Mutating a minibinder against a BrnT family toxin

The target was a BrnT family toxin from Treponema: MTVFSSDDTCEWDSEKNLINIKKHHLSFETASKVFLDPLFLEIPDEEHSETEQRYQGFGNINGIAVVTVFYTERCSDGKERHRLISARGLDPQEKKAYDEFIKSYTGTN

The starting minibinder was: MSKEDFERIFFLTLDRKVNKLEEKYGNILKKPFEEIYKKYLKAKKSGDVEIAFKLNKEVVEVEKKIKKLL

Predicted starting complex, target first:
Amino acid sequence: MTVFSSDDTCEWDSEKNLINIKKHHLSFETASKVFLDPLFLEIPDEEHSETEQRYQGFGNINGIAVVTVFYTERCSDGKERHRLISARGLDPQEKKAYDEFIKSYTGTN
Amino acid sequence: MSKEDFERIFFLTLDRKVNKLEEKYGNILKKPFEEIYKKYLKAKKSGDVEIAFKLNKEVVEVEKKIKKLL
Repeated sequence: MTVFSSDDTCEWDSEKNLINIKKHHLSFETASKVFLDPLFLEIPDEEHSETEQRYQGFGNINGIAVVTVFYTERCSDGKERHRLISARGLDPQEKKAYDEFIKSYTGTN
Repeated sequence: MSKEDFERIFFLTLDRKVNKLEEKYGNILKKPFEEIYKKYLKAKKSGDVEIAFKLNKEVVEVEKKIKKLL
């Protein structure tokens, strides 16, 4: 069943959300806040885009945690939404690289 | 993944943002957008991520202004 985020910018399948919580300890409700990060990063996922363009995104949630999200774009009722497929925290190597990137260009120690 | 991978992704993200602003609002934002686009081309040509980071702040401010008009 498709569920919509409270700010109506995201959608997801409720069963996939439950699987993601069990697997990654991260709800799509929480992960969807990543799109509010002014430094949100996005790359097309060409490997999984045969029928519908998929994307991988990276960003910070509320200044506390960095996550990566996998999603596609949907349009219904004239409203564009990110449809979340999966979401997880960064692994140690990804986290180190991301932190070095942010530190280099934001002046944060 | 490396720091350089995130730098490359950042440029790709910024490219998409700038092109989308031009597509949707270029005719309305003419002069302010031309200045942003010139700065973007300079940052892209040089590969200077620090310039691109500063430009992203300008893009975010433009997006905020557009949101207030809507």

Every structure and every verdict on binding here was computed, not measured.

Step 1. The mutation S2→D changed a loop residue of the binder that only grazed target A97. It was predicted to be harmless but brought no gain, so the starting design remained the running best. The aspartate grazed A97 too, while binder M1 lost its contact with target E94. Position 2 probably lay too far toward the edge of the interface to matter much.

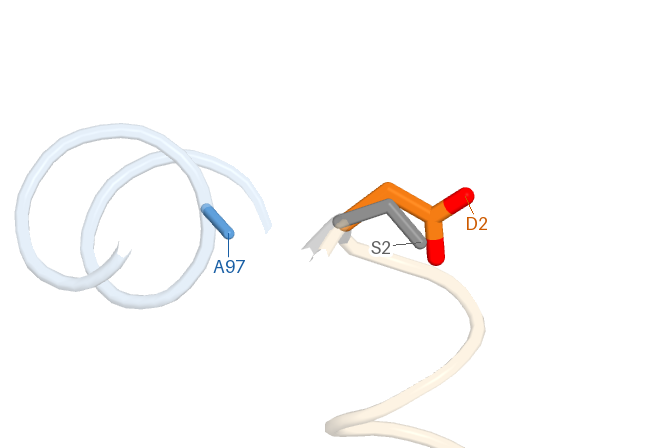
Binder S2→D beside target A97, with the old side chain in gray, the new one in orange and the target in blue. In every panel, a dashed line is a polar contact in that particular model; some don't hold up in repeat predictions, and the text doesn't count them.

Step 2. L12→E and F53→L were made together. Binder L12, in helix 1, had rested on target I43, and binder F53, in helix 3, on target L39, F101, Y105 and T106. The pair was expected to hurt badly, and the variant could not be placed reliably on the target. A charge beside a hydrophobic residue or the loss of an aromatic ring could each have been responsible.

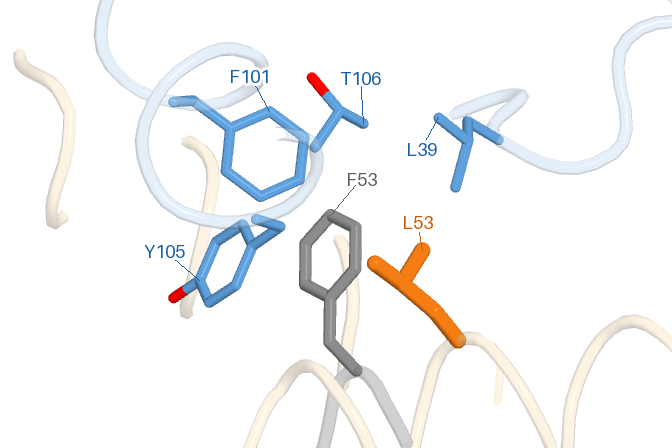
Binder F53→L with target L39, F101, Y105 and T106.

Step 3. F6→S was combined with V49→E. In helix 1, binder F6 had nestled among target L41, F58, A97, Y98 and F101, while V49 in helix 3 had touched target Y105. These mutations were predicted to be very harmful, and no dependable model of the complex emerged. Both replaced nonpolar contacts with polar groups, a plausible cause, though their effects could not be separated.

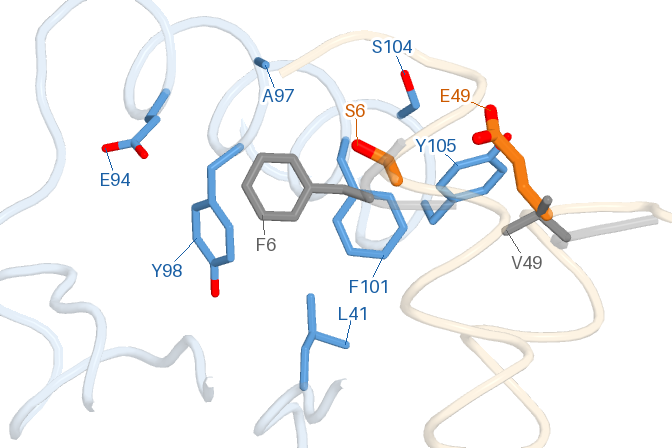
Binder F6→S and V49→E, laid onto the earlier pose, near target L41, A97, Y98, F101 and Y105.

Step 4. F6→L alone put a branched aliphatic side chain in place of the ring that met target L41, F58, A97, Y98 and F101. This was expected to hurt severely, and the binder's placement was uncertain. Hydrophobicity alone was apparently not enough for this pocket, whose aromatic lining may have suited the size and flat shape of phenylalanine.

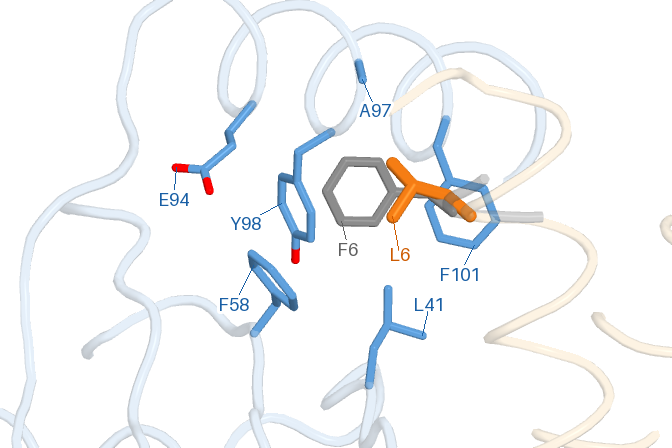
Binder F6→L with target L41, F58, A97, Y98 and F101.

Step 5. F10→L made the same exchange one turn along helix 1, where the ring had lain against target L41 and F101. Predicted to be helpful, it was carried forward as the running best. Leucine kept both contacts. Elsewhere, binder R16 gained a salt bridge to target E73, binder F53 reached target I102, and binder N56 hydrogen-bonded to the backbone of target F40, although binder F6 lost target L41. The smaller side chain may have let both helices settle more favorably on the target.

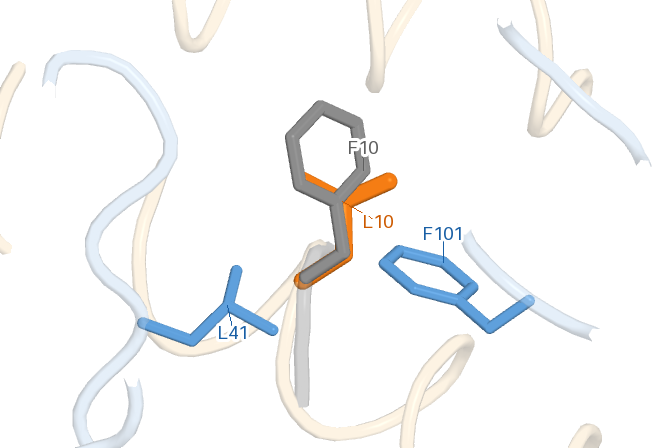
Binder F10→L with target L41 and F101.

Step 6. F6→W enlarged the binder ring that now touched target F58, A97, Y98 and F101. The mutation was predicted to be strongly harmful. Tryptophan kept those partners and added target L41, but binder M1, K3 and E7 no longer rested against target E94, E100 and Y105, respectively. The bulkier ring may have nudged the start of helix 1 out of position.

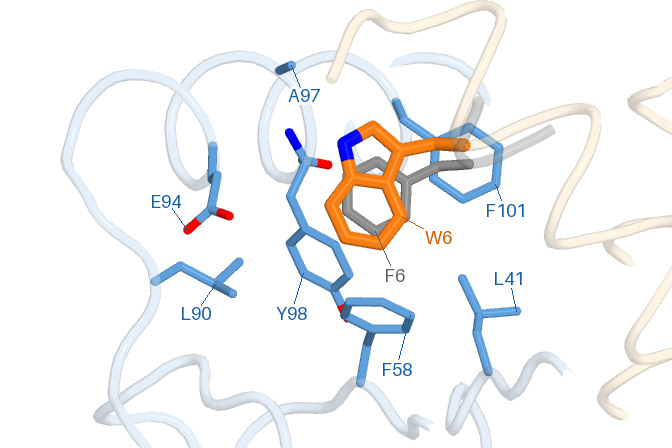
Binder F6→W with target L41, F58, A97, Y98 and F101.

Step 7. E7→Y replaced a helix 1 glutamate that had leaned on target F101 and Y105 and hydrogen-bonded to the latter. The exchange was expected to hurt a great deal. Tyrosine kept F101 but left Y105 and bonded to target S104, while binder K3 lost its own bond to S104. Binder F6 regained target L41, but this apparently could not make up for the disrupted polar contacts.

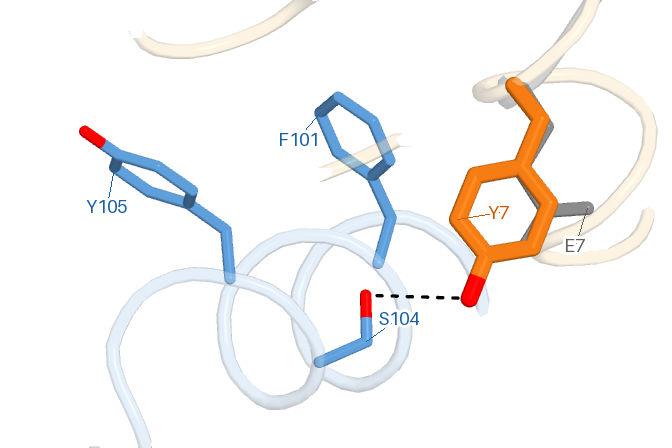
Binder E7→Y with target F101, S104 and Y105.

Step 8. F6→L was paired with K57→F. Binder F6 had contacted target F58, A97, Y98 and F101, and binder K57, in helix 3, had touched target L39. Together they were predicted to be harmful. Leucine fell short of target F58, while the new phenylalanine covered target P38 and L39. Binder K17 and V60 also reached P38, but binder N56 lost its bond to target F40. An underfilled pocket was a plausible cause, although neither mutation was tested alone on this running best.

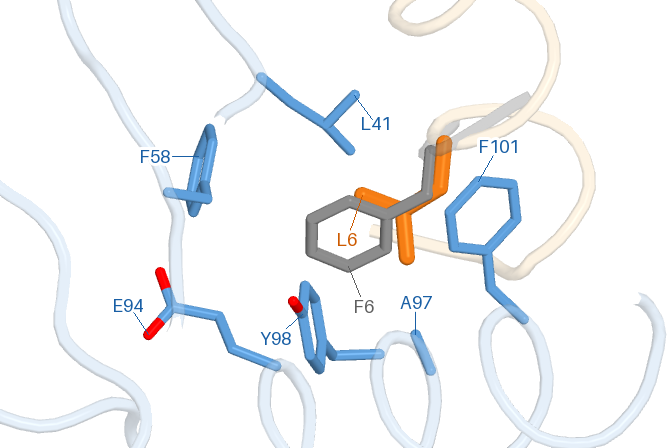
Binder F6→L amid target L41, F58, A97, Y98 and F101.

Step 9. M1→A shortened the binder's first residue, which lay in a loop against target E94. It was expected neither to help nor to hurt, and the running best stayed as it was. Alanine still touched E94, suggesting that the long methionine side chain contributed little.

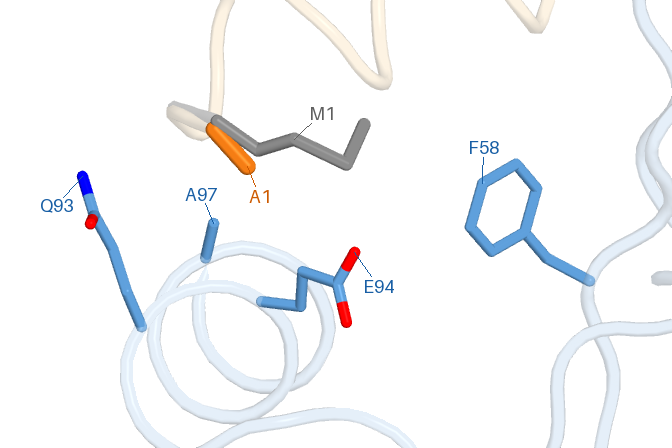
Binder M1→A with target F58, Q93, E94 and A97.

Step 10. F6→M and K57→D altered the binder residues that met the target's aromatic pocket and target L39, respectively. This combination was predicted to be very harmful. Methionine retained target F58, A97, Y98 and F101, but aspartate left L39 and only brushed target P38, and binder N56 lost its backbone hydrogen bond to the target. A flexible chain may have filled the pocket less well, or a short acid may have suited the nonpolar loop residues poorly.

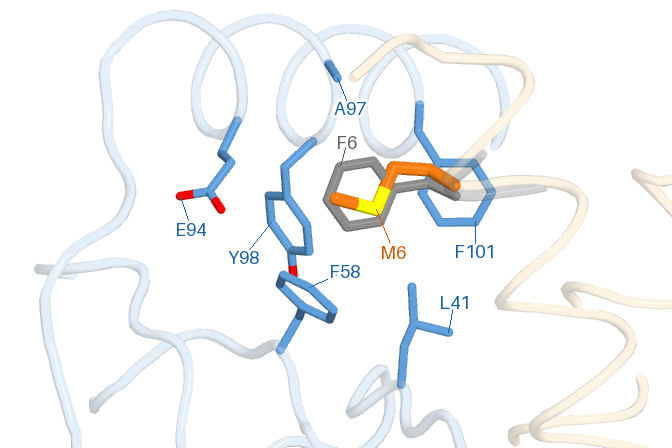
Binder F6→M with target L41, F58, A97, Y98 and F101.

Step 11. T13→K and R16→H both fell in helix 1. Binder T13 had touched target L41 and hydrogen-bonded to the backbone of target E42. Binder R16 had lain against target E42 and Y55, forming salt bridges with E42 and E73 and a hydrogen bond with Y55. The two mutations were expected to hurt greatly, and they left no trustworthy bound arrangement. Lysine may have been too long to sit against the target's strand, or histidine unable to replace arginine's contacts.

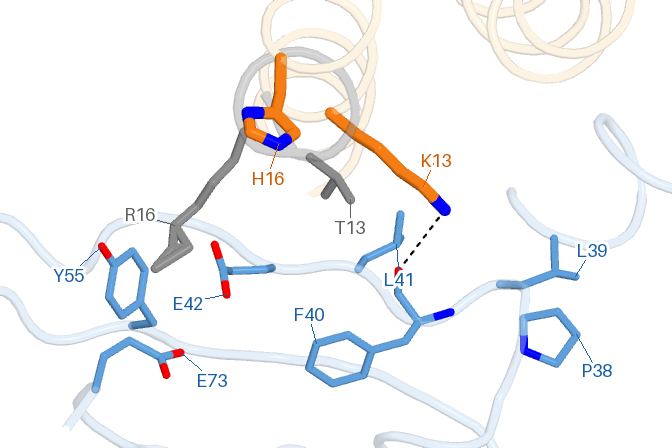
Binder T13→K and R16→H with target L41, E42, Y55 and E73.

Step 12. R16→L and K57→P replaced the binder arginine that engaged target E42, Y55 and E73 and the lysine that touched target L39. The pair was expected to help, and both joined F10→L in the running best. Leucine gave up the salt bridges but lay across target E42, I43, P44 and Y55, while proline met target P38 and L39. Binder K17 gained a hydrogen bond to the backbone of target F40, and binder K20 a salt bridge to target E42. Broader nonpolar contact, with a lysine taking over the charge pairing, may have explained the gain, but neither mutation could be credited alone.

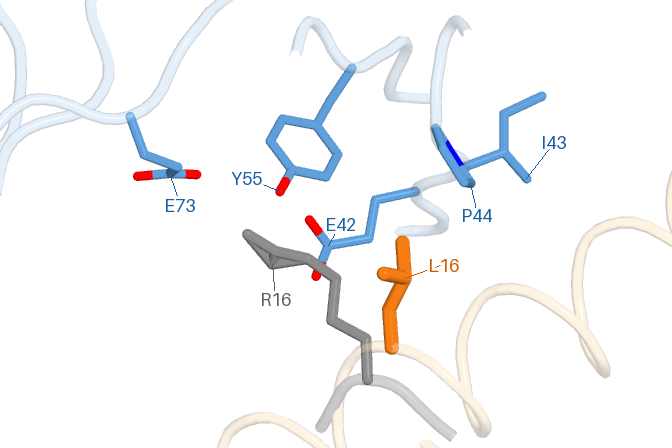
Binder R16→L with target E42, I43, P44, Y55 and E73.

Step 13. F6→W came with P57→L. Binder F6 had sat among target F58, A97, Y98 and F101, and binder P57 against target P38 and L39. Predicted to be harmless but no improvement, the pair was not kept. Tryptophan added target L41 and L90, and leucine kept proline's partners. The extra contacts thus brought no net predicted benefit.

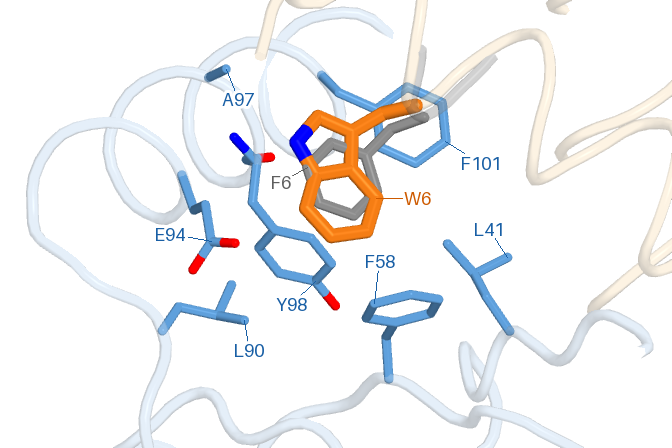
Binder F6→W with target L41, F58, L90, Y98 and F101.

Step 14. T13→S removed a methyl group from the binder residue that touched target L41 and bonded to the backbone of target E42. The mutation was predicted to be harmful. Serine kept both interactions and also rested against E42, so the contacts did not explain the result. Threonine's branch may have filled space or steadied the hydroxyl group.

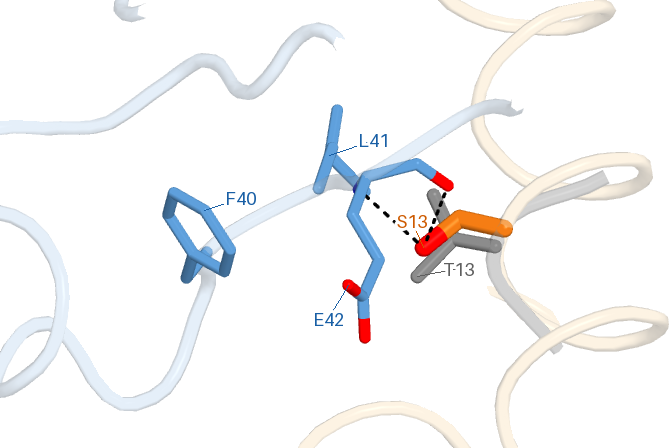
Binder T13→S with target F40, L41 and E42.

Step 15. F6→M, on its own, replaced the binder ring lying against target F58, A97, Y98 and F101. It was expected to hurt. Methionine missed target F58, and binder I9 lost that contact too. New contacts from binder M1 to target A97 and from binder K24 to target E80 apparently did not compensate for a less well filled pocket.

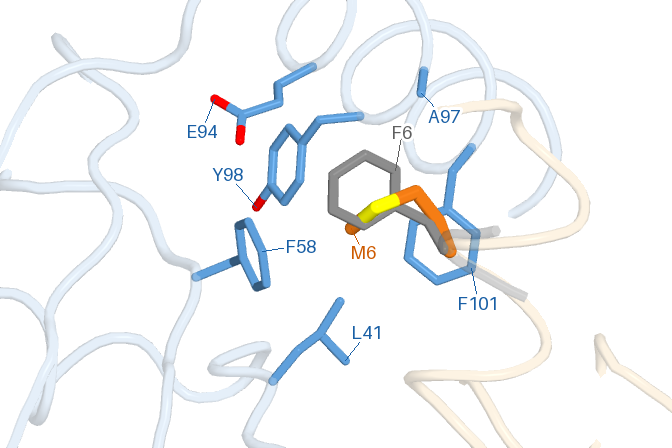
Binder F6→M amid target L41, F58, A97, Y98 and F101.

Step 16. F6→R put a long, charged side chain where the binder had met the same four target residues. This was predicted to be severely harmful, and the complex could not be modelled with confidence. Burying a charge among largely nonpolar side chains was probably too costly.

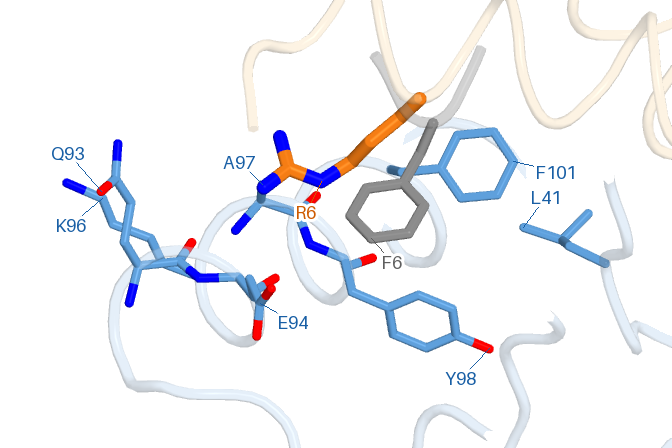
Binder F6→R, laid onto the earlier pose, near target L41, E94, A97, Y98 and F101.

Step 17. F6→W was tried with binder P57 left in place, again changing the ring that touched target F58, A97, Y98 and F101. The mutation was expected to hurt. Tryptophan added target L41 and L90, but binder K3 lost target E100, again suggesting crowding. Since the variant in step 13 differed only by P57→L, that leucine appeared to have offset the cost of tryptophan, although its contacts did not show how.

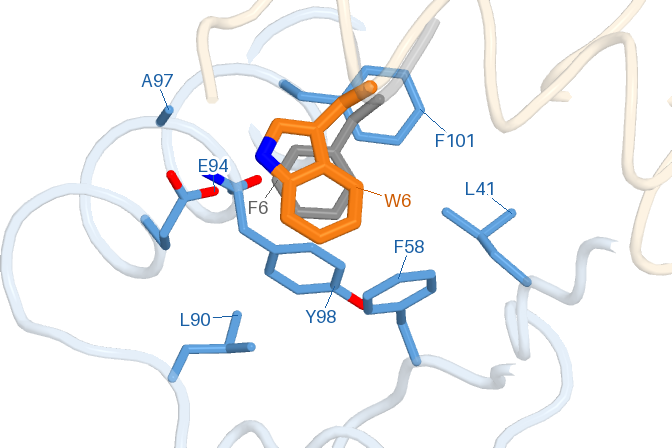
Binder F6→W amid target L41, F58, L90, A97, Y98 and F101.

The best design overall came from step 12 and carried F10→L, R16→L and K57→P. It was predicted to be far better than the start, and its interface was modelled with confidence.

Its sequence was: MSKEDFERILFLTLDLKVNKLEEKYGNILKKPFEEIYKKYLKAKKSGDVEIAFKLNPEVVEVEKKIKKLL

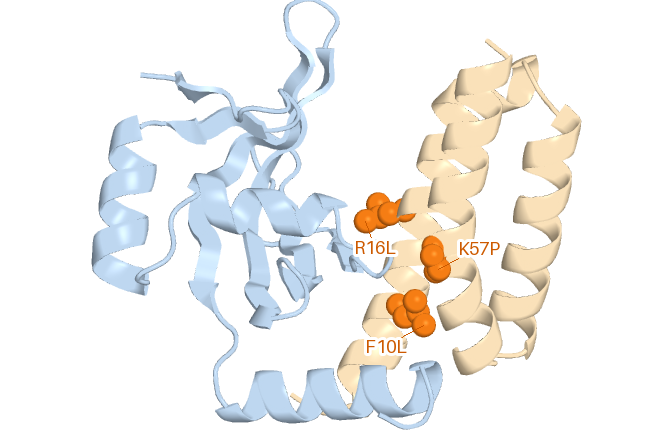
The whole final complex, with the target in pale blue, the binder in pale orange and the side chains changed by F10→L, R16→L and K57→P as orange spheres.

The predictions favored a closely fitted hydrophobic core on binder helix 1. Position 6 did best with phenylalanine, set among target F58, A97, Y98 and F101, whereas position 10 did better with leucine against target L41 and F101. Beside this core, glutamate was preferred at binder position 7, bonded to target Y105, and threonine at position 13, bonded to the backbone of target E42.

They also favored nonpolar cover for the target's loop and strand from P38 to P44. Binder L16 and P57, beneficial as a pair, supplied it along with I9, L12 and F53, the last of which also reached the target helix around F101 and Y105. Binder K17 and N56 bonded to the backbone of target F40, while binder K20 and K24 paired with the target's acidic E42, E73 and E80. The mutations tried at binder positions 1 and 2 mattered little.

The changes to avoid in the binder, by these predictions, were a smaller, more flexible or charged residue at position 6, tryptophan there on its own, tyrosine at 7 and serine at 13. The pairs L12→E with F53→L and T13→K with R16→H were also disfavored. Across this surface, the fit of a side chain appeared to matter more than how many target residues it touched.